# Nanobody variants against a Brevundimonas MoaD/ThiS family protein

The surface covered by the nanobody joined a largely hydrophobic helix face, neighbouring strands and a polar loop near the C-terminus. It belonged to a MoaD/ThiS family protein from an unclassified Brevundimonas. Nothing here was measured; every structure and outcome was a computed prediction.

Target sequence: MGPYTLTVFYKGQPGVAETAHATRAPEVLAKIAELLEKHKGCERIRVSSLNAHLFTVDCHGNTVEE

Starting binder sequence: ELQLVESGGGLVQAGGSLTVSCAASGFTFLDWAMGWSRQAPGKERELVAGIDILGGTTYADTVKGRFTISRDNAKNTLYLQMNSLKPEDTAMYYCARIPNVIDLSESNVDYWGQGTQVTVSG

Backbone model:
């Protein structure tokens, strides 16, 4: 279990579709690529560390401003 | 309000070194991948260095080993250290904001600054 948590959301669906984890920073970006391939229709992937939000991307991997 | 302001360009002899800087404002700098694009006269703009939001770096083959991109998130500043400069490196250098966190390519740049000129003679 790493310090990074990635949470997948779909438009119009309540709750989390998937939660994933990464231990090291380079693994975070690789995990995002994996989740985007698995969840081609997702709305957001949120990334946090130690319960603090770091950034959010859309279903194409683009940064979404909070 | 979004601004990318480059500085540090100038004239330098072949084989020399130069650091260019980019001051960023109007957005949450640490949440964005960033890069340096360059454009020489008559050529297309190309991304020569990129740095992701977690500090990972990528470089075009033409500059790998000579250029180093870095960022200081506390100062909202992006840097490019250019060593072993060649006349072919002569170009306008642009700070670039990259919204995509995994694909740091020129086609994904959404904002460039006004640029700083780097001219390499000799």
């Amino acid at each position: 279990m790493g310090p990074y948590t990635l949470t997948v959301f779909y438009k119009g669906q309540p709750g989390v579709a998937e939660t994933a984890h990464a231990t090291r920073a380079p693994e975070v970006l690789a995990k995002i690529a994996e989740l985007l391939e698995k969840h081609k229709g997702c709305e957001r992937i949120r990334v946090s560390s130690l319960n603090a939000h770091l950034f959010t991307v859309d279903c194409h991997g683009n940064t979404v401003e909070e | 309000e979004l601004q990318l302001v480059e500085s540090g360009g100038g004239l330098v002899q072949a084989g020399g070194s130069l650091t260019v800087s980019c001051a960023a404002s109007g957005f949450t700098f640490l949440d964005w991948a960033m890069g340096w694009s360059r454009q020489a006269p008559g050529k297309e703009r190309e991304l020569v260095a990129g740095i992701d939001i977690l500090g990972g770096t990528t470089y075009a083959d033409t500059v790998k080993g000579r250029f180093t991109i870095s960022r200081d998130n506390a100062k909202n500043t992006l840097y490019l250290q250019m060593n072993s400069l060649k006349p072919e490196d002569t170009a306008m250098y642009y700070c670039a904001r990259i919204p995509n966190v995994i694909d740091l390519s020129e086609s994904n740049v959404d904002y460039w600054g006004q640029g700083t000129q780097v001219t390499v003679s000799g």

Each variant was built from and compared with the incumbent, the best design up to that point.

## CDR3 along the target loop, CDR2 at the helix

P99N replaced a CDR3 proline whose backbone hydrogen-bonded to target T63. With this edit, the modelled complex seemed more loosely bound. No reliable pose emerged to explain why, and the starting design remained the incumbent.

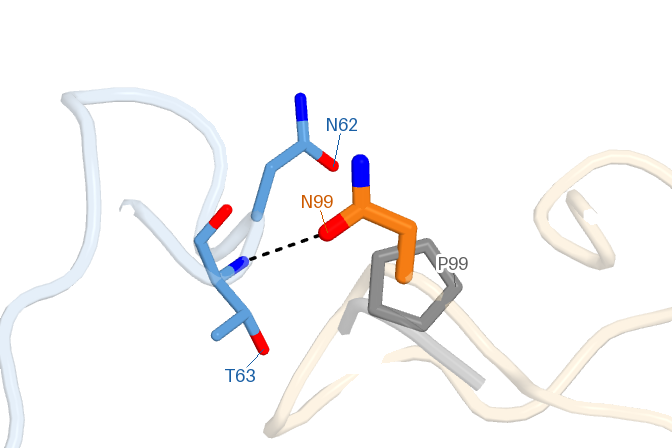
Binder edit P99N is shown with the old side chain in gray, the new one in orange, and target N62 and T63 in blue. These views use one predicted model apiece and draw its polar contacts as dashes; the discussion ignores those that don't recur across predictions.

L54I+N100P changed a CDR2 leucine resting on target A25, V28 and L29, and a CDR3 asparagine hydrogen-bonded to target N62 and the H60 backbone. Compared with the incumbent, the pair produced looser predicted binding. The binder could not be placed with confidence. Proline cannot supply asparagine's side-chain hydrogen bonds, although either edit could have been responsible.

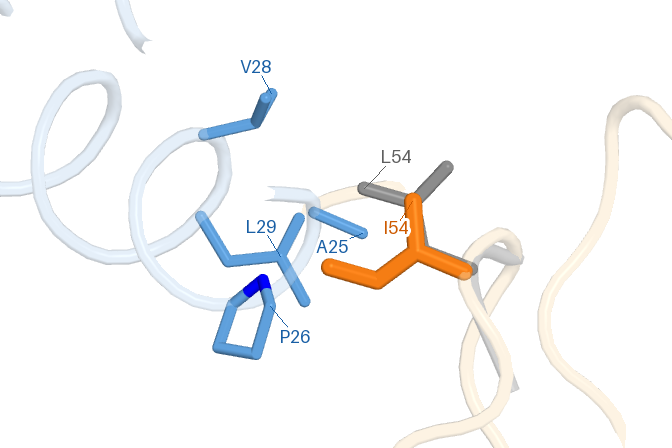
L54I is laid onto the earlier pose, beside target A25, P26, V28 and L29.

P99K again replaced the proline whose backbone paired with target T63. The model suggested that it left affinity far higher than before, and the variant became the incumbent. Lysine kept the backbone pairing and lay against target N62, so its long side chain may have helped seat CDR3. In CDR1, the T28 backbone gained a hydrogen bond to target E65, while binder D31 came close to that like-charged residue.

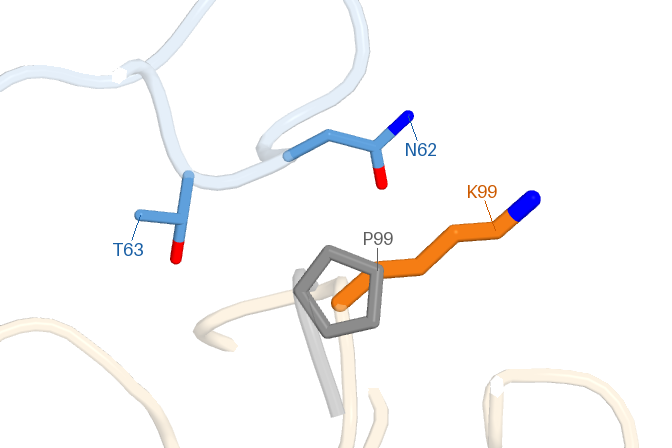
P99K is shown with target N62 and T63.

## CDR1 at the target's tail, CDR2 and CDR3 on the hydrophobic face

D31P removed that aspartate near target E65, whose backbone bonded to target T63. With D31P, the computed complex seemed about as tightly bound, and the incumbent stayed. Proline kept the bond and packed against T63, but binder T28 lost its bond to E65 and binder L54 left target F55. These losses may have offset any relief of charge repulsion.

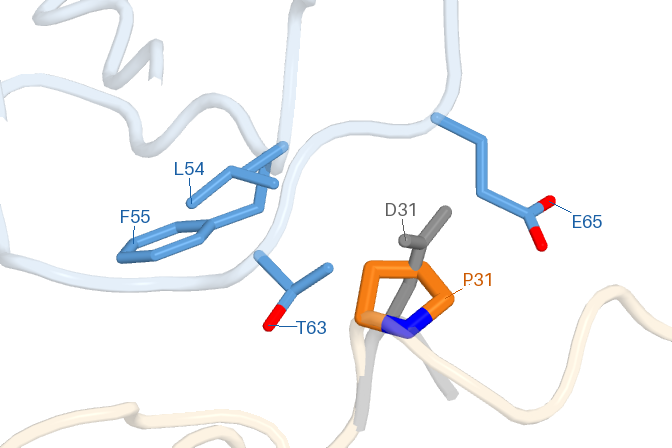
D31P is shown with target L54, F55, T63 and E65.

W32H+I102W altered a CDR1 tryptophan that lay on target T63 and E65 and hydrogen-bonded to the latter, along with a CDR3 isoleucine touching target I32 and A33. Against the incumbent, the pair produced much looser predicted binding. No dependable pose resulted. A smaller ring on the loop or excess bulk against the helix could each have contributed.

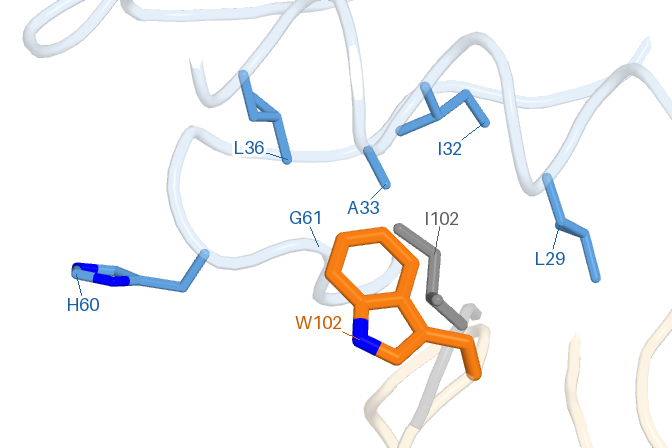
I102W is shown with target L29, I32, A33 and L36.

D52W+K99N replaced a CDR2 aspartate resting on target L29 and the lysine contacting target N62 and T63. The model suggested that affinity ended far lower than before. The binding geometry was uncertain. Asparagine at binder position 99 had already fared poorly alone, so the tryptophan's share could not be judged.

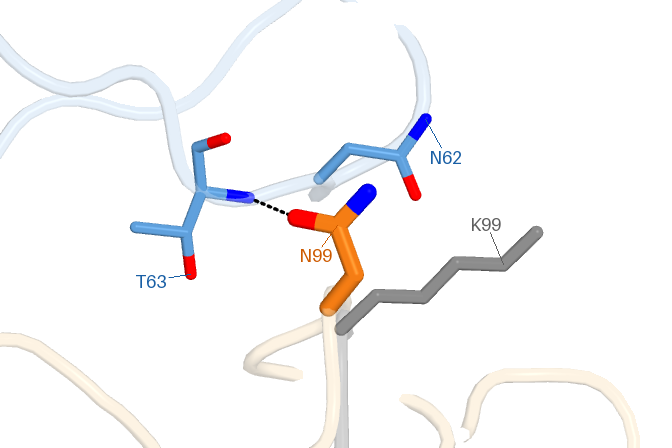
K99N is shown with target N62 and T63.

V101N+I102M changed adjacent CDR3 residues: the valine touched target V57 and paired with the G61 backbone, while the isoleucine met target I32 and A33. With both edits, the modelled complex seemed much more loosely bound. Its arrangement was unresolved. Placing a polar amide against a hydrophobic surface was a plausible cost, but neither edit was tested alone.

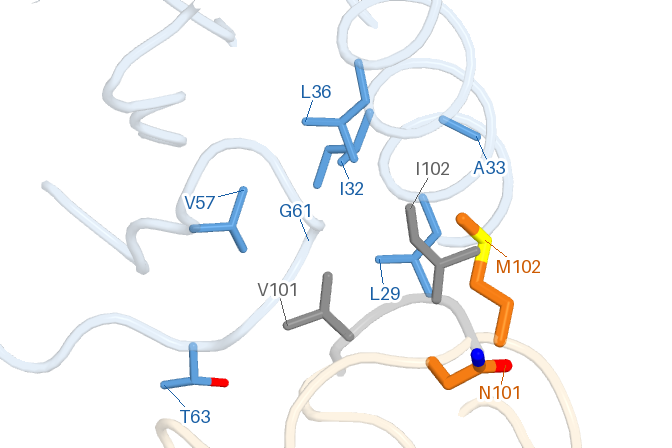
V101N+I102M is laid onto the earlier pose, near target L29, I32, A33, V57 and G61.

Binder L54W enlarged the leucine touching target A25, V28 and F55. Relative to the incumbent, it produced looser predicted binding. The tryptophan reached target Y4, A25, L29, L54 and F55, and binder K99 gained a backbone bond to target T63. However, binder T28 and W32 lost their hydrogen bonds to target E65, suggesting that the large ring was accommodated at CDR1's expense.

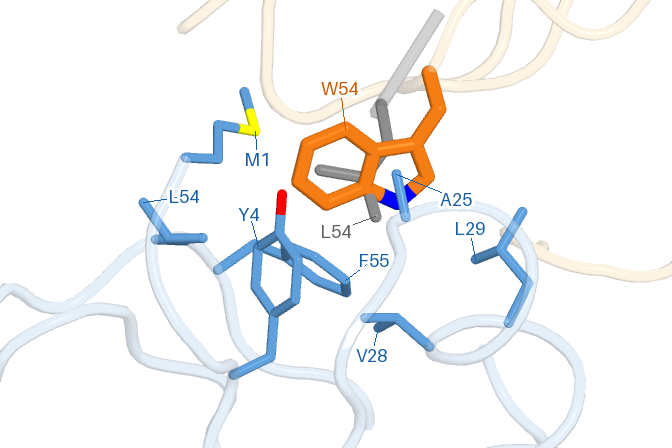
Binder L54W is shown with target Y4, A25, V28, L29, L54 and F55.

## The polar loop and the adjoining helix

K99S shortened the binder side chain lying against target N62. The model suggested that this left affinity lower than before. Serine preserved the backbone pairing with target T63 but no longer packed on N62, and binder D31 moved away from target E65. Backbone pairing alone apparently did not account for lysine's advantage.

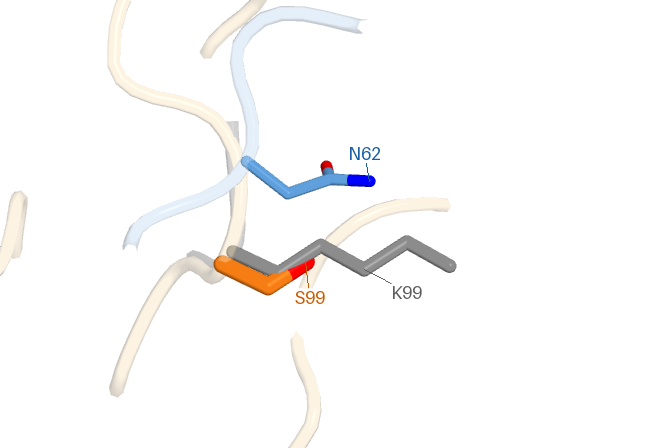
K99S is shown with target N62.

T28D+N100M changed the threonine whose backbone bonded to target E65 and the asparagine contacting target H60, G61 and N62. With this pair, the predicted complex seemed far more loosely bound. No trustworthy pose was available. Methionine lacks the amide's hydrogen-bonding groups, and aspartate might repel E65, but the effects could not be separated.

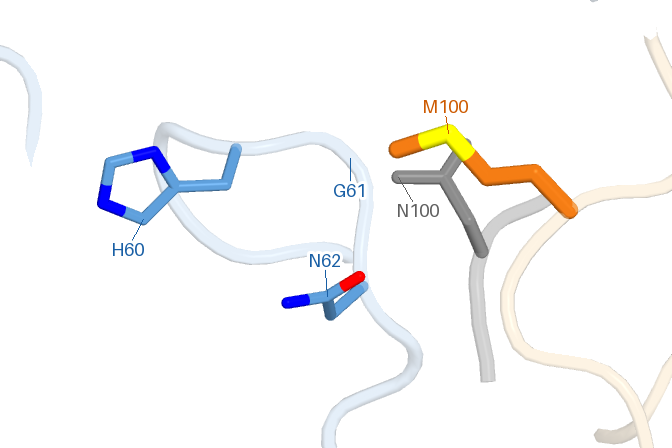
N100M is laid onto the earlier pose, beside target H60, G61 and N62.

W32Y+I102L exchanged the tryptophan on target T63 and E65 and the isoleucine on target I32 and A33. Compared with the incumbent, it produced tighter predicted binding, and both edits were carried forward. Tyrosine retained the packing and the hydrogen bond to E65, leucine added contact with target L29, and binder T28 gained another bond to E65. Keeping each residue's character while adjusting its shape may have improved the fit, though neither edit could be credited alone.

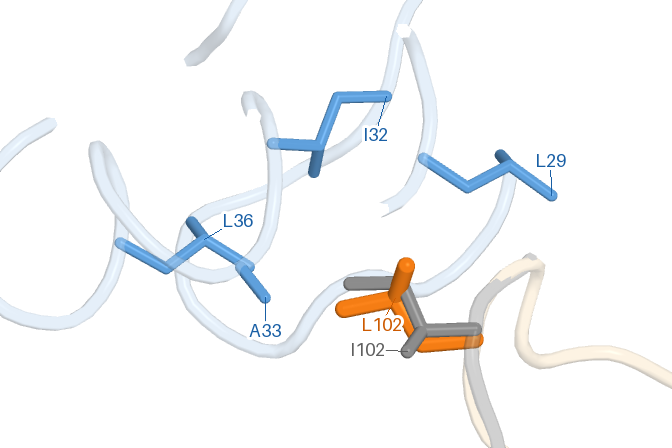
I102L is shown with target L29, I32, A33 and L36.

D31A trimmed the aspartate that sat near target E65 and bonded through its backbone to T63. The model suggested that affinity stayed about where it was, so the edit was not kept. Alanine retained the backbone bond, and binder I53 picked up contact with target L29. The nearby like charges apparently cost little.

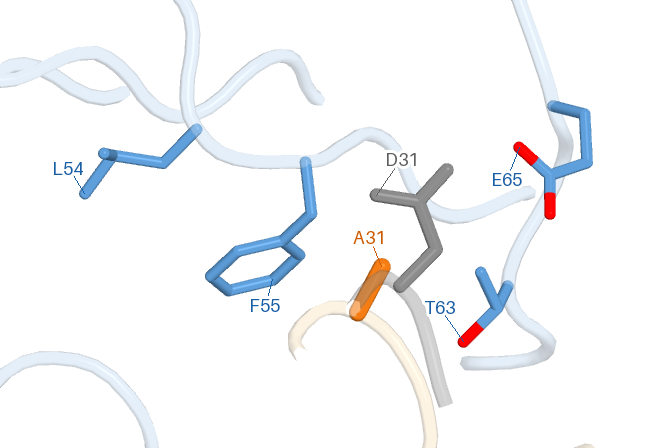
D31A is shown with target L54, F55, T63 and E65.

V101T introduced a hydroxyl where valine touched target L29 and V57 and paired with the G61 backbone. With V101T, the modelled complex seemed about as tightly bound, and valine was retained. Threonine only grazed L29 and G61. Binder L54 also lost target L29, binder N100 its bond to target N62, and binder L102 its contact with target A33. These thinner contacts did not explain the unchanged outcome.

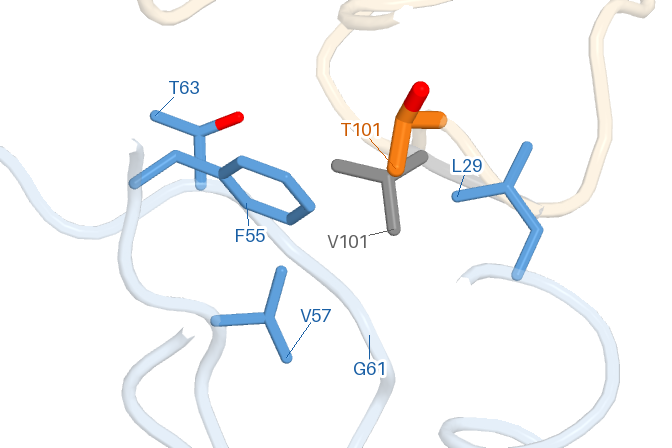
V101T is shown with target L29, F55, V57, G61 and T63.

N100Y replaced the asparagine that lay on target G61 and hydrogen-bonded to N62 and the H60 backbone. Set against the incumbent, it produced far looser predicted binding. The variant had no convincing docked arrangement. As a single edit, it suggested that this stretch of the target loop suited a compact amide, consistent with the earlier pairs containing proline or methionine here.

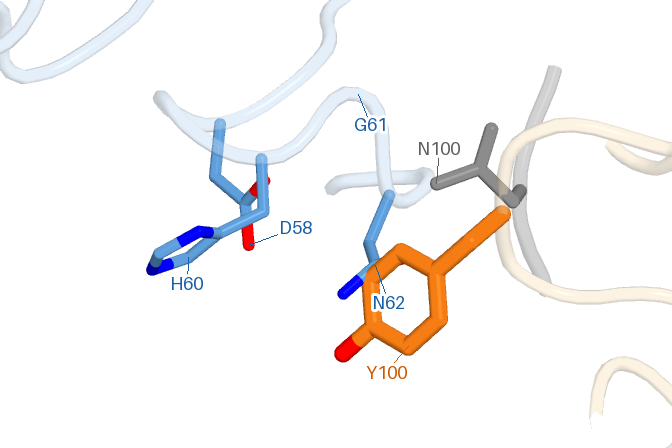
N100Y is laid onto the earlier pose, near target D58, H60, G61 and N62.

## Around the target strand

I53P changed the CDR2 isoleucine resting on target F55. The model suggested that it left affinity higher than before, and this variant became the incumbent. Proline still met F55, while binder L54 gained target Y4 and binder K99 lost its packing on target N62. Proline restricts the backbone and may have favored a CDR2 shape suited to this patch.

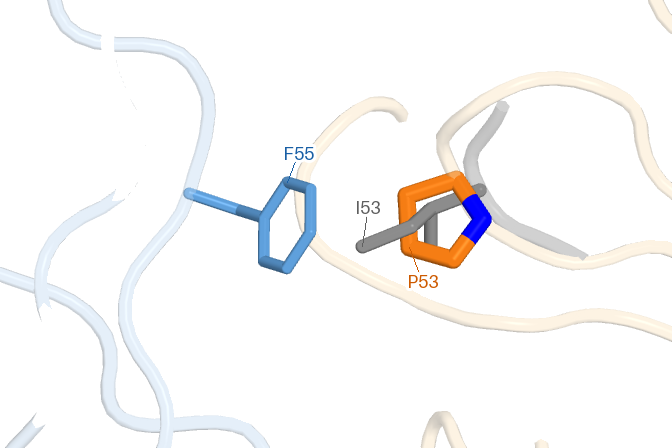
I53P is shown with target F55.

D31S replaced an aspartate that now touched target F55, besides bonding to T63 and lying near E65. With D31S, the computed complex seemed about as tightly bound, and the incumbent stood. Serine kept the F55 and T63 contacts and hydrogen-bonded to the backbone of target L54. Binder L30 also reached target L54, and binder K99 regained target N62. The added contacts brought no evident benefit.

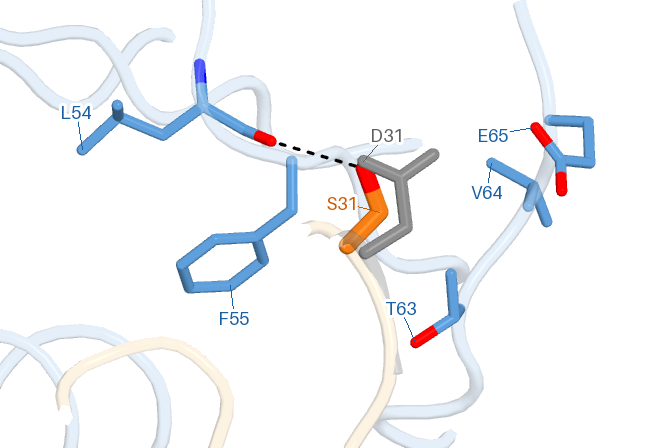
D31S is shown with target L54, F55, T63, V64 and E65.

V101Q lengthened the residue nestled among target L29, F55 and V57 and paired with the G61 backbone. Compared with the incumbent, it produced much looser predicted binding. The pose was too uncertain to read contacts from. Since threonine had been tolerated, the loss of a small, branched shape probably mattered more than polarity alone.

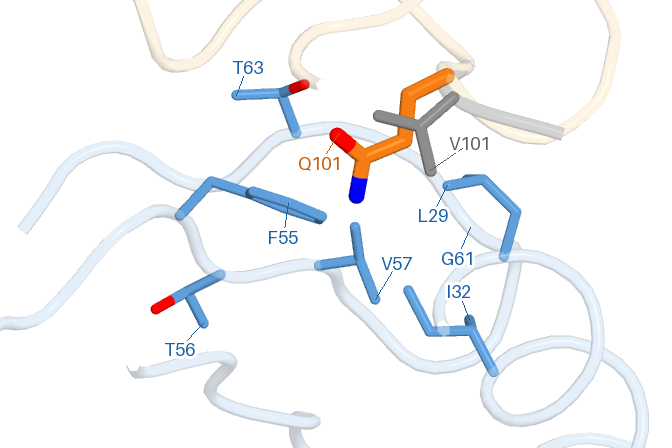
V101Q is laid onto the earlier pose, among target L29, F55, V57 and G61.

## The whole interface

The best design carried W32Y+I53P+P99K+I102L. It was predicted to bind far more tightly than the start, with a confidently modelled interface.

Final binder sequence: ELQLVESGGGLVQAGGSLTVSCAASGFTFLDYAMGWSRQAPGKERELVAGIDPLGGTTYADTVKGRFTISRDNAKNTLYLQMNSLKPEDTAMYYCARIKNVLDLSESNVDYWGQGTQVTVSG

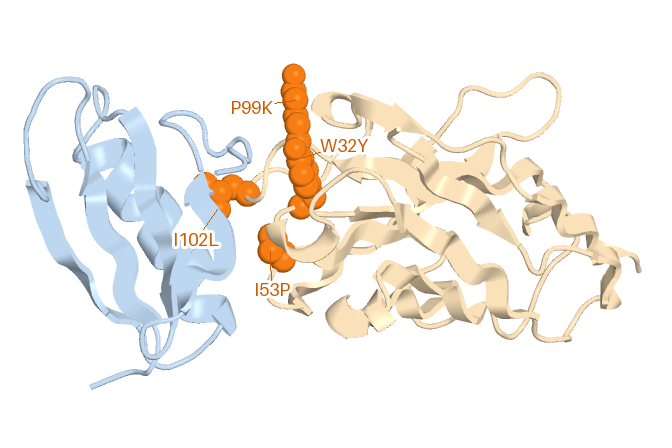
The final complex is shown with the target in pale blue, the binder in pale orange, and side chains that differ from the start as orange spheres.

On the target's helix and strands, the predictions favored modestly sized hydrophobic binder residues: proline at 53, leucine at 54 and 102, and a small branched side chain at 101, where threonine could stand in for valine. Along the target's polar loop, they favored binder lysine at 99, asparagine at 100 and a hydrogen-bonding aromatic at 32, with binder T28 also engaging target E65. Support for tyrosine at 32 and leucine at 102 came only as a pair. Binder position 31 tolerated every replacement tried, each keeping its backbone bond to target T63.

The predictions argued against tryptophan at binder position 54, asparagine or serine in place of K99, tyrosine at 100 and glutamine at 101. Overall, they favored side chains that fitted the hydrophobic face while preserving the hydrogen bonds along the loop; extra contacts alone did not ensure tighter predicted binding.